# Designing a minibinder against a DUF6382 domain

This site on a DUF6382 domain-containing protein from Eubacteriales mixes exposed hydrophobic side chains with acidic, basic and hydroxyl groups. A binder has to cover the greasy surface without stranding the polar groups away from water. Structures and effects on binding here are all computed, and none has been tested experimentally.

Target sequence: MEILNNDFRLRLKEGSVKEFEKIVLSSGLCELFMPMGFVSCEDGELVSYNCSGYTPLRQCGLKDMRQALEILEKTFLLVSKAGEYLITPSRIMLTLDTIFYDRRTKRVRIAYVPMPQNRMNLQENMVTFIGEVGQQMSGKKREYLENVKKKIKENNYYINDIIHLIEELKRKIS

Starting binder, 66 residues in three helices: SKIEELQKELDEKEDEMKEDNKQMKIFFKSFKYKFKALKEELKKFPPGTPYKEIADRLAKLFRKLL

Predicted starting complex, target first:
């Protein structure tokens, strides 16, 4: 089946998204996540995301450090709020392909793709994601974000500290 | 049954979220109340209730809990 209206699709192993998560994510109330649809298929489950107006970060061509920091800040704020919707923050996959951006509104949304429970803790996931954003950028900007990752690890920062750091850095470069 | 499976998923998700909350030093005060409300609603369904009806009512309850 062809993709319509900028739909994003993934094939996931059966049972990757739990039935309760489907109930929550299909409720229509969660602005944090891309609206999801589920279709059973031969070797698993096809998950489609309604991406009208949103583009994966991989395709955004992030070159401006202020924009990169804003996107990081907004993404981590969404992750910090996921618990209100009974979605476990550490289960949220954070990649250039699963984080979506609307250039017109400057809003971020997450395509929920569950991480295995024992793969990475949330700090490691967030640090890895900062590195992926840095890989979209030029040498000095990439190095800047690598230093941010180092500071997070060395100080053992958790999500609120990381958000605060990024807010501070964003203000410094304005 | 499907109700028992959902109850087990809710219990497991709640435990997972407690561990996350502890490690992240973030406090989601309402998640325990939300899980409790959803589990209590699940107990109200007669045996054999179609899954779609269960899912729709849980979604409506969750909407009110936000």

Each variant is made from, and compared with, the best design so far, called the reference. Substitutions are always in the binder.

## 1. Positions 20, 24, 31 and 63

Asp20 to Gln, Met24 to Ile, Phe31 to Trp and Arg63 to Asn likely give a far poorer binder than the reference. In the reference, Asp20 hydrogen-bonds to target Ser90, Met24 rests against target Pro89, Leu122 and Ile159, and Arg63 bonds to the target's Ser27 backbone. Phe31 is marginal. The variant cannot be placed reliably, so the cause is unresolved.

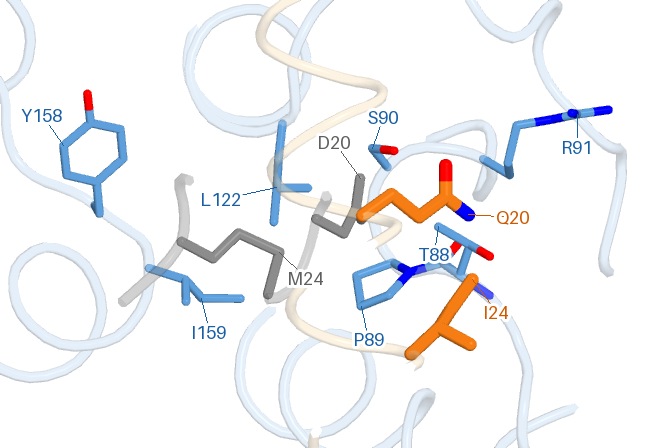
Met24 to Ile and Asp20 to Gln, overlaid on the earlier pose near target Pro89, Ser90 and Ile159, with old side chains gray, new ones orange and target residues blue. These views use one predicted model apiece and draw its polar contacts as dashes; a bond that most other predictions lack is treated as absent in the text.

## 2. Positions 16 and 34

With Glu16 to Lys and Lys34 to Asp, the predicted consequence for complex formation is a large loss. Glu16 normally pairs with target Arg91, and Lys34 donates a hydrogen bond to the target's Glu84 backbone. No trustworthy complex emerges, plausibly because the reversed charges would face like charges.

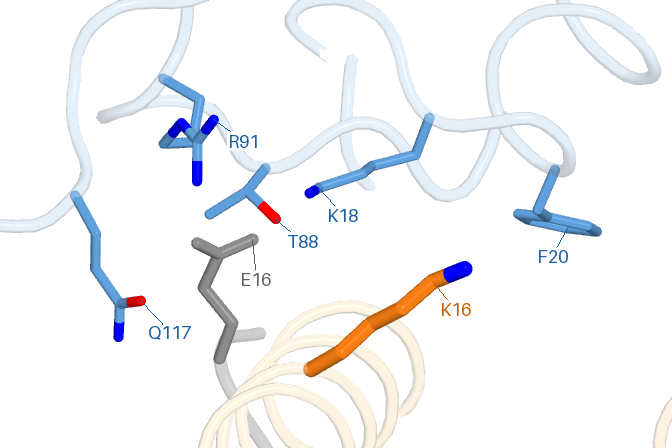
Glu16 to Lys, overlaid on the earlier pose near target Lys18, Thr88 and Arg91.

## 3. Positions 25 and 34

For Lys25 to Pro with Lys34 to Phe, the computed verdict is an impaired binder. Proline keeps the loop's contact with target Tyr158. Phe34 gives up the bond to target Glu84 and only grazes target Leu86. Either that looser fit or a stiffened loop could be responsible.

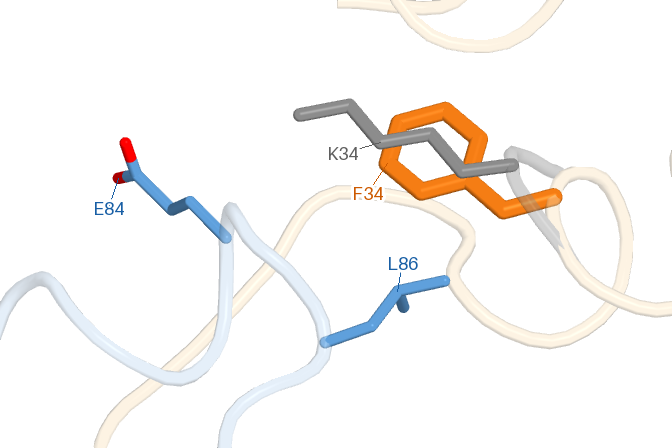
Lys34 to Phe beside target Glu84 and Leu86.

## 4. Positions 13 and 25

Lys13 to Arg with Lys25 to Glu is predicted to bring no real change from the reference. Arg13 retains the salt bridge to target Glu21 and reaches target Phe20, but also approaches the like charge of target Arg91. Glu25 leaves target Tyr158. Gains and losses may cancel.

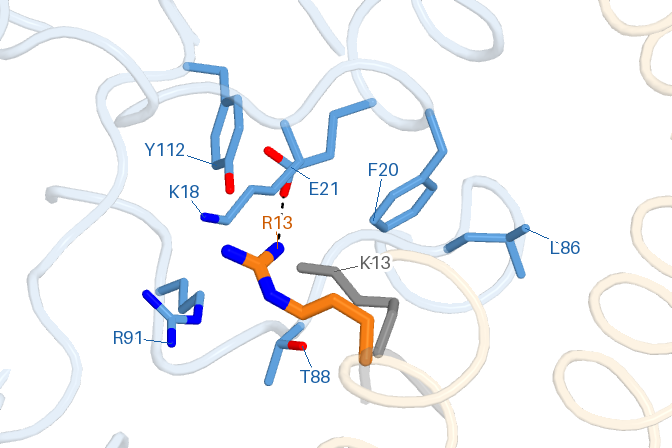
Lys13 to Arg among target Phe20, Glu21 and Arg91.

## 5. Positions 34 and 63

Consider Lys34 to His and Arg63 to Pro: modeled affinity is neither clearly raised nor lowered. The hydrogen bonds to the backbones of target Glu84 and Ser27 both disappear, suggesting that neither is indispensable. New bonds from Lys13 and Met24 to the backbones of target Leu86 and Ile159 may compensate.

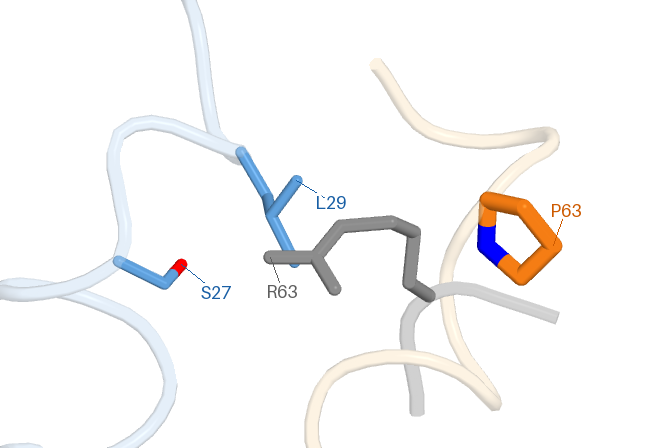
Arg63 to Pro near target Ser27 and Leu29.

## 6. Positions 13 and 66

Lys13 to Ile and Leu66 to His likely give a far better binder than the reference. In helix 1, Ile13 trades polar bonds with target Glu21 and Thr88 for contact with target Lys18 and Phe20, where a compact hydrocarbon may fit well. Terminal His66 keeps leucine's contacts with target Leu29 and Tyr85 and adds a bond to the target's Glu84 backbone. Either substitution could drive the gain, and both enter the reference.

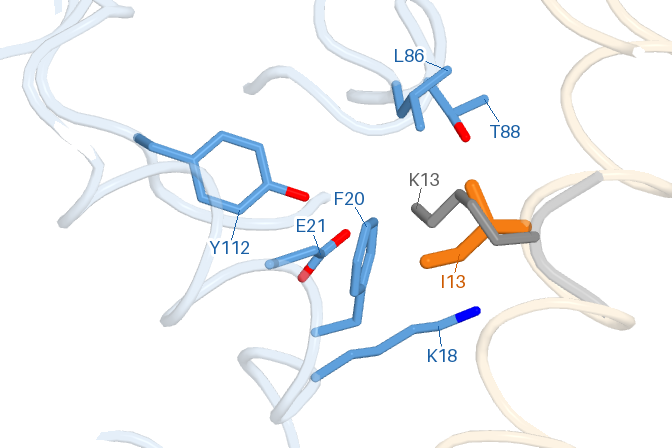
Lys13 to Ile among target Lys18, Phe20 and Glu21.

## 7. Positions 20 and 34

The expected consequence of Asp20 to His with Lys34 to His is a large loss of binding. The model finds no dependable arrangement. Since His34 is tolerated in variant 5, suspicion falls on His20, whose ring may fit poorly where aspartate bonds to target Ser90.

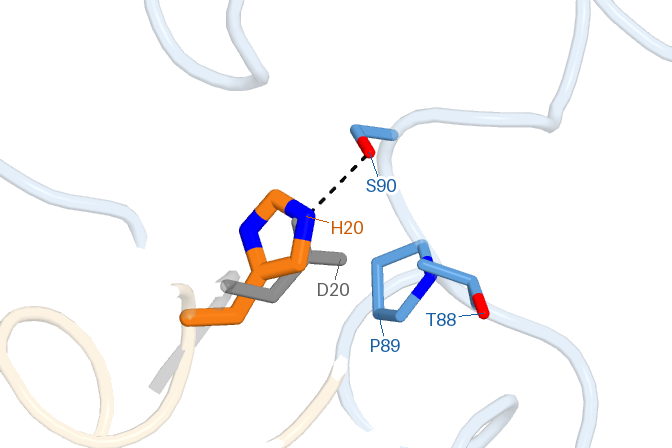
Asp20 to His near target Thr88, Pro89 and Ser90.

## 8. Positions 6 and 62

Leu6 to Phe with Phe62 to Trp receives a predicted verdict of impaired binding. Phe6 exchanges target Glu19 for Ile23 while staying on Phe20. In helix 3, Trp62 keeps target Leu86 and gains Glu84, but abandons Val24, Ser27, Leu29 and Tyr85. The indole may be too large for that hydrophobic patch.

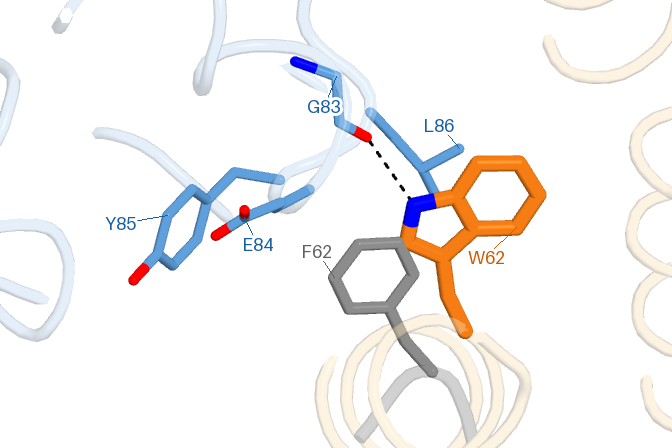
Phe62 to Trp near target Glu84, Tyr85 and Leu86, with the old binder overlaid on the new pose.

## 9. Positions 2 and 59

Lys2 to Ile with Ala59 to Leu is a predicted improvement on the reference. Ile2 lies against target Glu19, where lysine had no lasting contact. Leu59 extends helix 3 toward target Ile23 and Ser27, apparently filling space that alanine leaves open. Their shares cannot be separated, and both are carried forward.

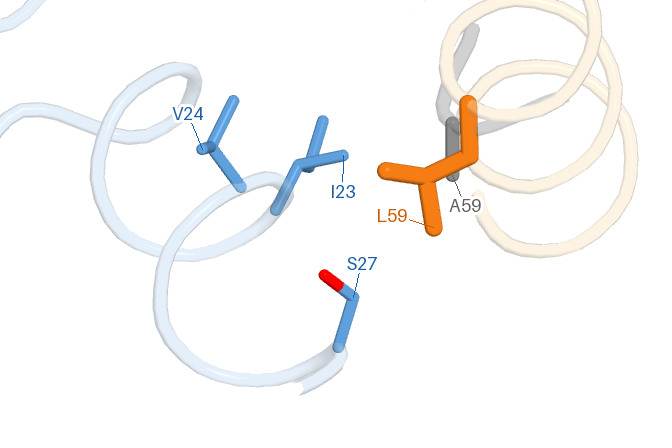
Ala59 to Leu beside target Ile23, Val24 and Ser27.

## 10. Positions 30 and 45

Consider Ser30 to Lys and Phe45 to Met: computed affinity is sharply lowered. Neither loop position engages the target before or after, so direct contacts do not explain this. The binder nevertheless moves, with Leu10 and Ile13 leaving target Phe20. An effect on its own fold is possible.

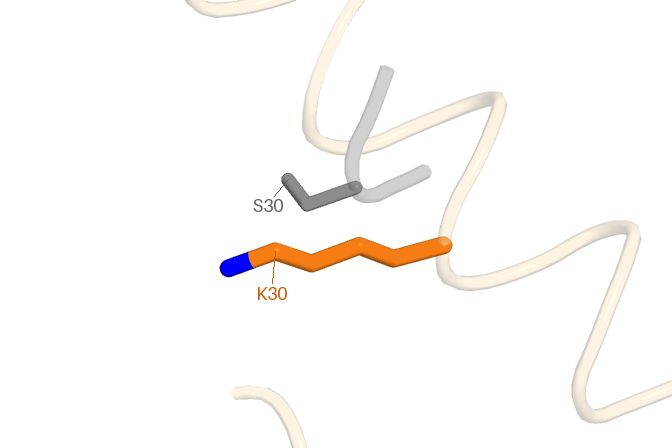
Ser30 to Lys, with the old binder overlaid on the new pose and no target residue close enough to draw.

## 11. Positions 19 and 20

Glu19 to Ala and Asp20 to Leu likely make a far poorer binder. The binder's Glu19 has no persistent target partner, while leucine cannot reproduce the hydrogen bonds from Asp20 to target Ser90. The modeled complex is too uncertain to show which matters.

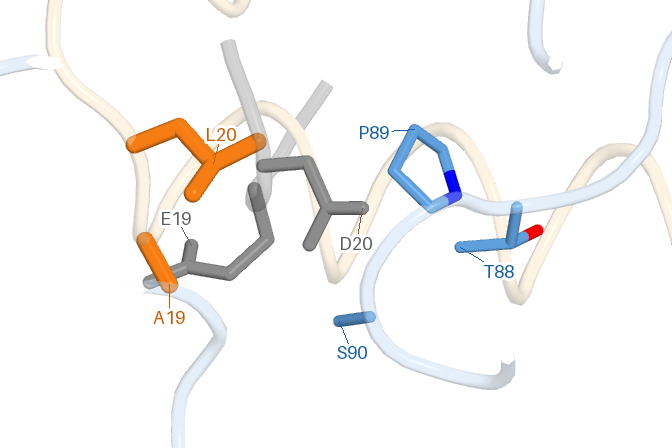
Asp20 to Leu and Glu19 to Ala, overlaid on the earlier pose near target Thr88, Pro89 and Ser90.

## 12. Positions 27 and 31

Phe27 to Leu with Phe31 to Tyr makes no appreciable difference to predicted complex formation. Position 27 stays out of the interface. Phe31 lies against target Gly83 and Glu84, whereas Tyr31 merely brushes Gly83 and Leu86, so this edge seems forgiving.

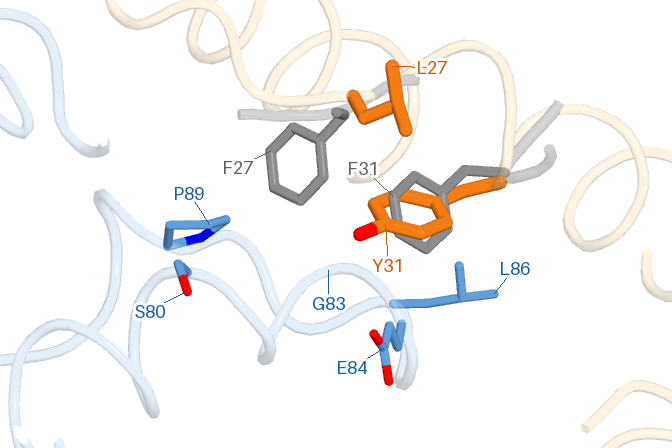
Phe31 to Tyr and Phe27 to Leu near target Gly83, Glu84 and Leu86.

## 13. Positions 5, 17, 58 and 59

For Glu5 to Lys, Met17 to Gln, Leu58 to Ile and Leu59 to Ile, the modeled verdict is an impaired binder. Lys5 removes a like-charge approach to target Glu19, and position 58 remains peripheral. Gln17 bonds to target Ser90 but surrenders methionine's coverage of Gly83, Leu86 and Thr88. As the binder repositions, Ile59 moves from target Ile23 and Ser27 to Val24, Leu29 and Tyr85. The disturbed nonpolar packing may outweigh the charge relief.

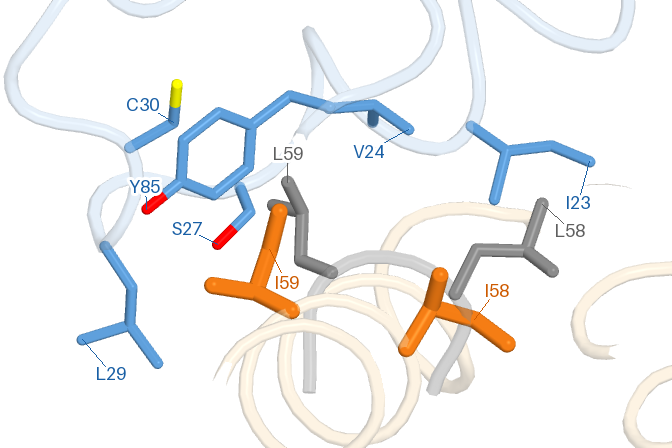
Leu59 to Ile and Leu58 to Ile near target Ile23, Val24 and Leu29, with the old binder overlaid on the new pose.

## 14. Positions 20, 26, 34 and 62

Asp20 to Glu, Ile26 to Lys, Lys34 to His and Phe62 to Ile amount to a predicted regression. Glu20 preserves the bonds to target Ser90, and His34 still meets target Leu86. Ile62 keeps target Phe20 and exchanges Val24, Tyr85 and Leu86 for Leu29. Lys26 loses isoleucine's hold on target Pro89 and Ile159, a plausible cost of putting charge on a nonpolar patch.

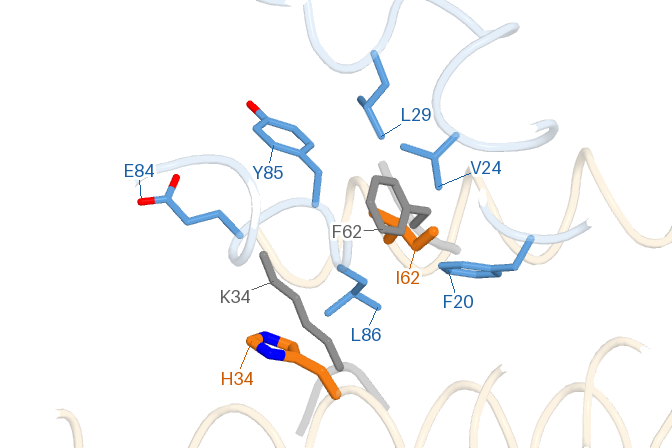
Phe62 to Ile and Lys34 to His near target Phe20, Leu29 and Leu86.

## 15. Positions 20 and 26

Consider Asp20 to Leu and Ile26 to Glu: expected affinity is greatly lowered. The binder settles differently, with Leu20 against target Asn121 instead of Ser90, and Glu26 detached from target Pro89 and Ile159. Releasing two neighboring anchors together may be the problem.

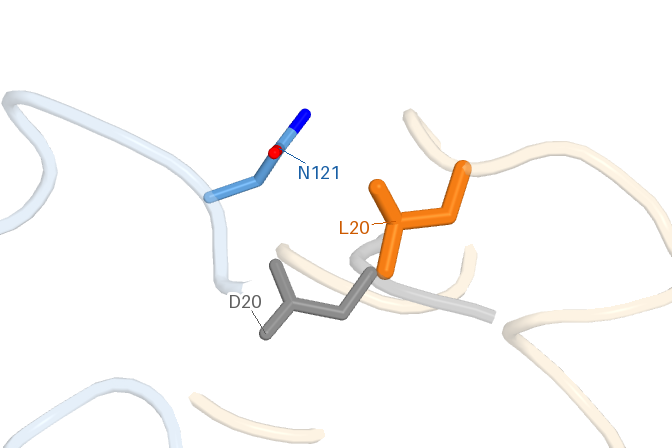
Asp20 to Leu beside target Asn121, with the old binder overlaid on the new pose.

## 16. Positions 13 and 27

Ile13 to Asp and Phe27 to Gln likely yield a poorer binder. Position 27 remains unengaged. Asp13 forms a salt bridge with target Lys18, but leaves Phe20 and sits near the like charge of Glu21. The new ion pair apparently does not repay those costs.

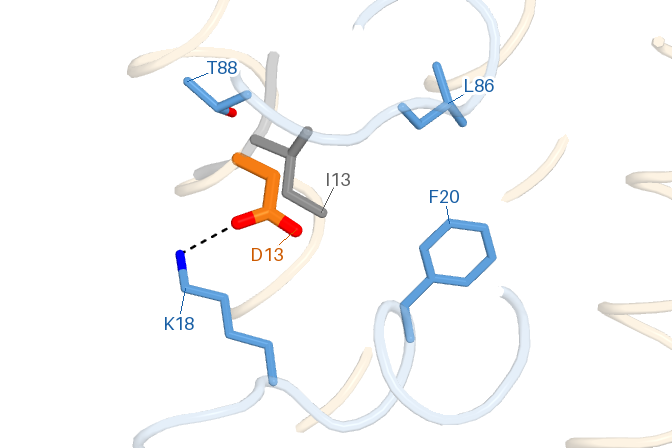
Ile13 to Asp near target Lys18 and Phe20.

## 17. Positions 5, 27, 60 and 62

With Glu5 to Lys, Phe27 to Gln, Lys60 to Glu and Phe62 to Ile, the predicted consequence for binding is a gain. Lys5 rests against target Glu19, replacing a repulsive pairing, and Ile62 sits against target Phe20 and Leu29. Gln27 and Glu60 have no lasting target partners. Charge relief is a reasonable explanation, though no substitution is isolated. All four enter the reference. Three appear earlier in poorer variants, so a losing combination does not condemn each member.

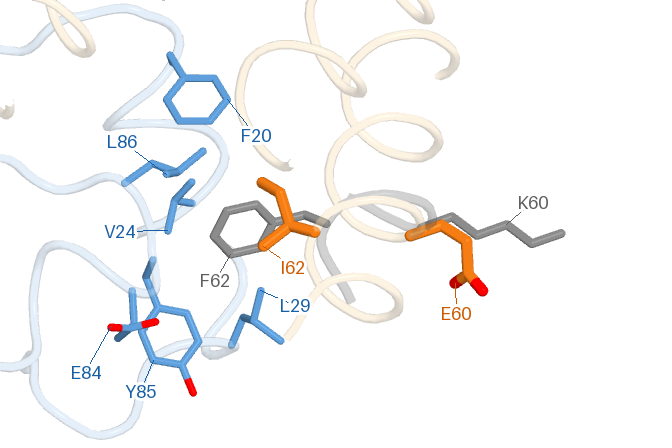
Phe62 to Ile and Lys60 to Glu, shown with target Phe20, Val24 and Leu29.

## 18. Positions 20 and 30

For Asp20 to Leu with Ser30 to Lys, the computed verdict is a roughly equivalent binder. Leu20 replaces the hydrogen bonds to target Ser90 with nonpolar contact across Pro89, Ser90 and Leu122, while Lys30 stays clear of the target. Those bonds are therefore replaceable in this background. The losses in variants 10, 11 and 15 may depend on the accompanying substitutions or the earlier reference.

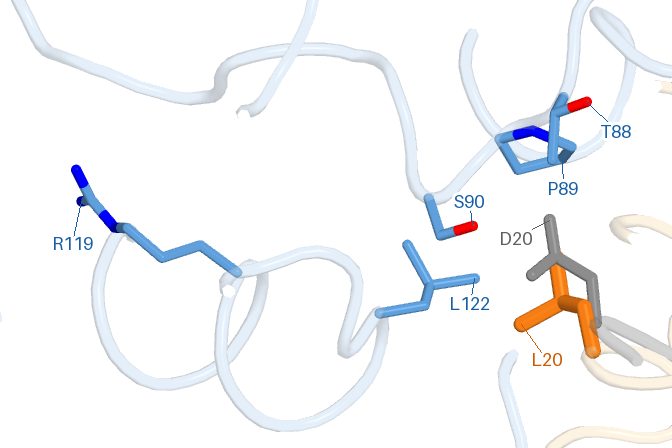
Asp20 to Leu among target Pro89, Ser90 and Leu122.

## 19. Positions 13, 23, 26 and 34

Ile13 to Tyr, Gln23 to Arg, Ile26 to Val and Lys34 to Ile are predicted to be a large regression. Tyr13 leaves target Lys18 and Phe20 to bond with Glu21 and Thr88, while binder Glu12 and Glu16 lose their salt bridges to Lys18. Val26 no longer reaches target Pro89 and Ile159. Arg23 gains contact with target Tyr158, and Ile34 keeps target Leu86 but loses the Glu84 bond. The new contacts seemingly cannot replace the old.

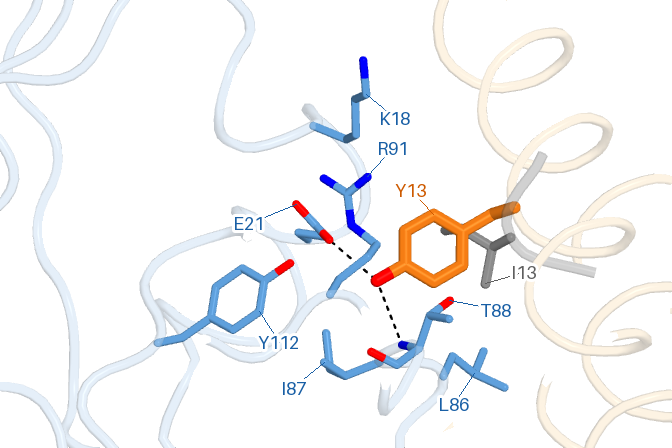
Ile13 to Tyr among target Lys18, Glu21, Thr88 and Arg91.

## The best design and what the target favors

Variant 17 is the best overall, with a confidently modeled interface and far better predicted binding than the start. It combines Lys2 to Ile, Glu5 to Lys, Lys13 to Ile, Phe27 to Gln, Ala59 to Leu, Lys60 to Glu, Phe62 to Ile and Leu66 to His.

Final sequence: SIIEKLQKELDEIEDEMKEDNKQMKIQFKSFKYKFKALKEELKKFPPGTPYKEIADRLLELIRKLH

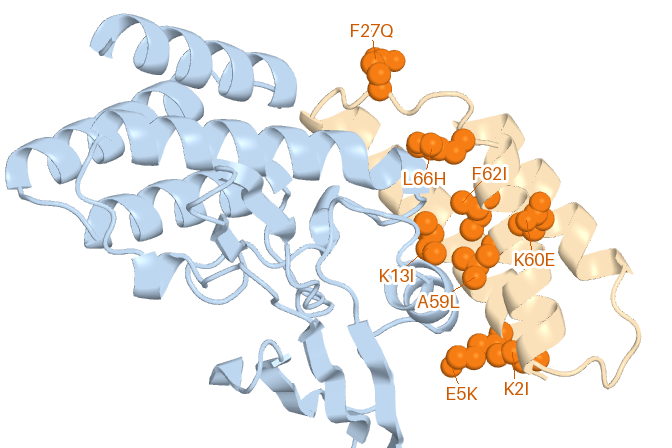
The final complex, with the target pale blue, the binder pale orange and side chains that differ from the start as orange spheres.

The predictions favor aliphatic coverage of target Phe20, Ile23 and Leu29, supplied by binder Leu6, Leu10, Ile13, Leu38, Leu59 and Ile62. Binder Met17 and Phe35 cover target Leu86, while Met24, Ile26 and Phe28 cover the region around target Pro89 and Ile159.

Around these patches, the models favor complementary polar groups: binder Glu9 against the backbone of target Glu19 and Phe20, Glu12 and Glu16 beside target Lys18, Lys5 beside target Glu19, and His66 at target Tyr85. Aspartate at binder position 20 suits target Ser90, although leucine is tolerated in one setting.

The predictions argue against Asp or Tyr at binder position 13, Gln at 17, a charged or shorter side chain at 26, Trp at 62, and charge reversal at 16 and 34 together. Each is tested only alongside other substitutions, so these cautions remain inferences.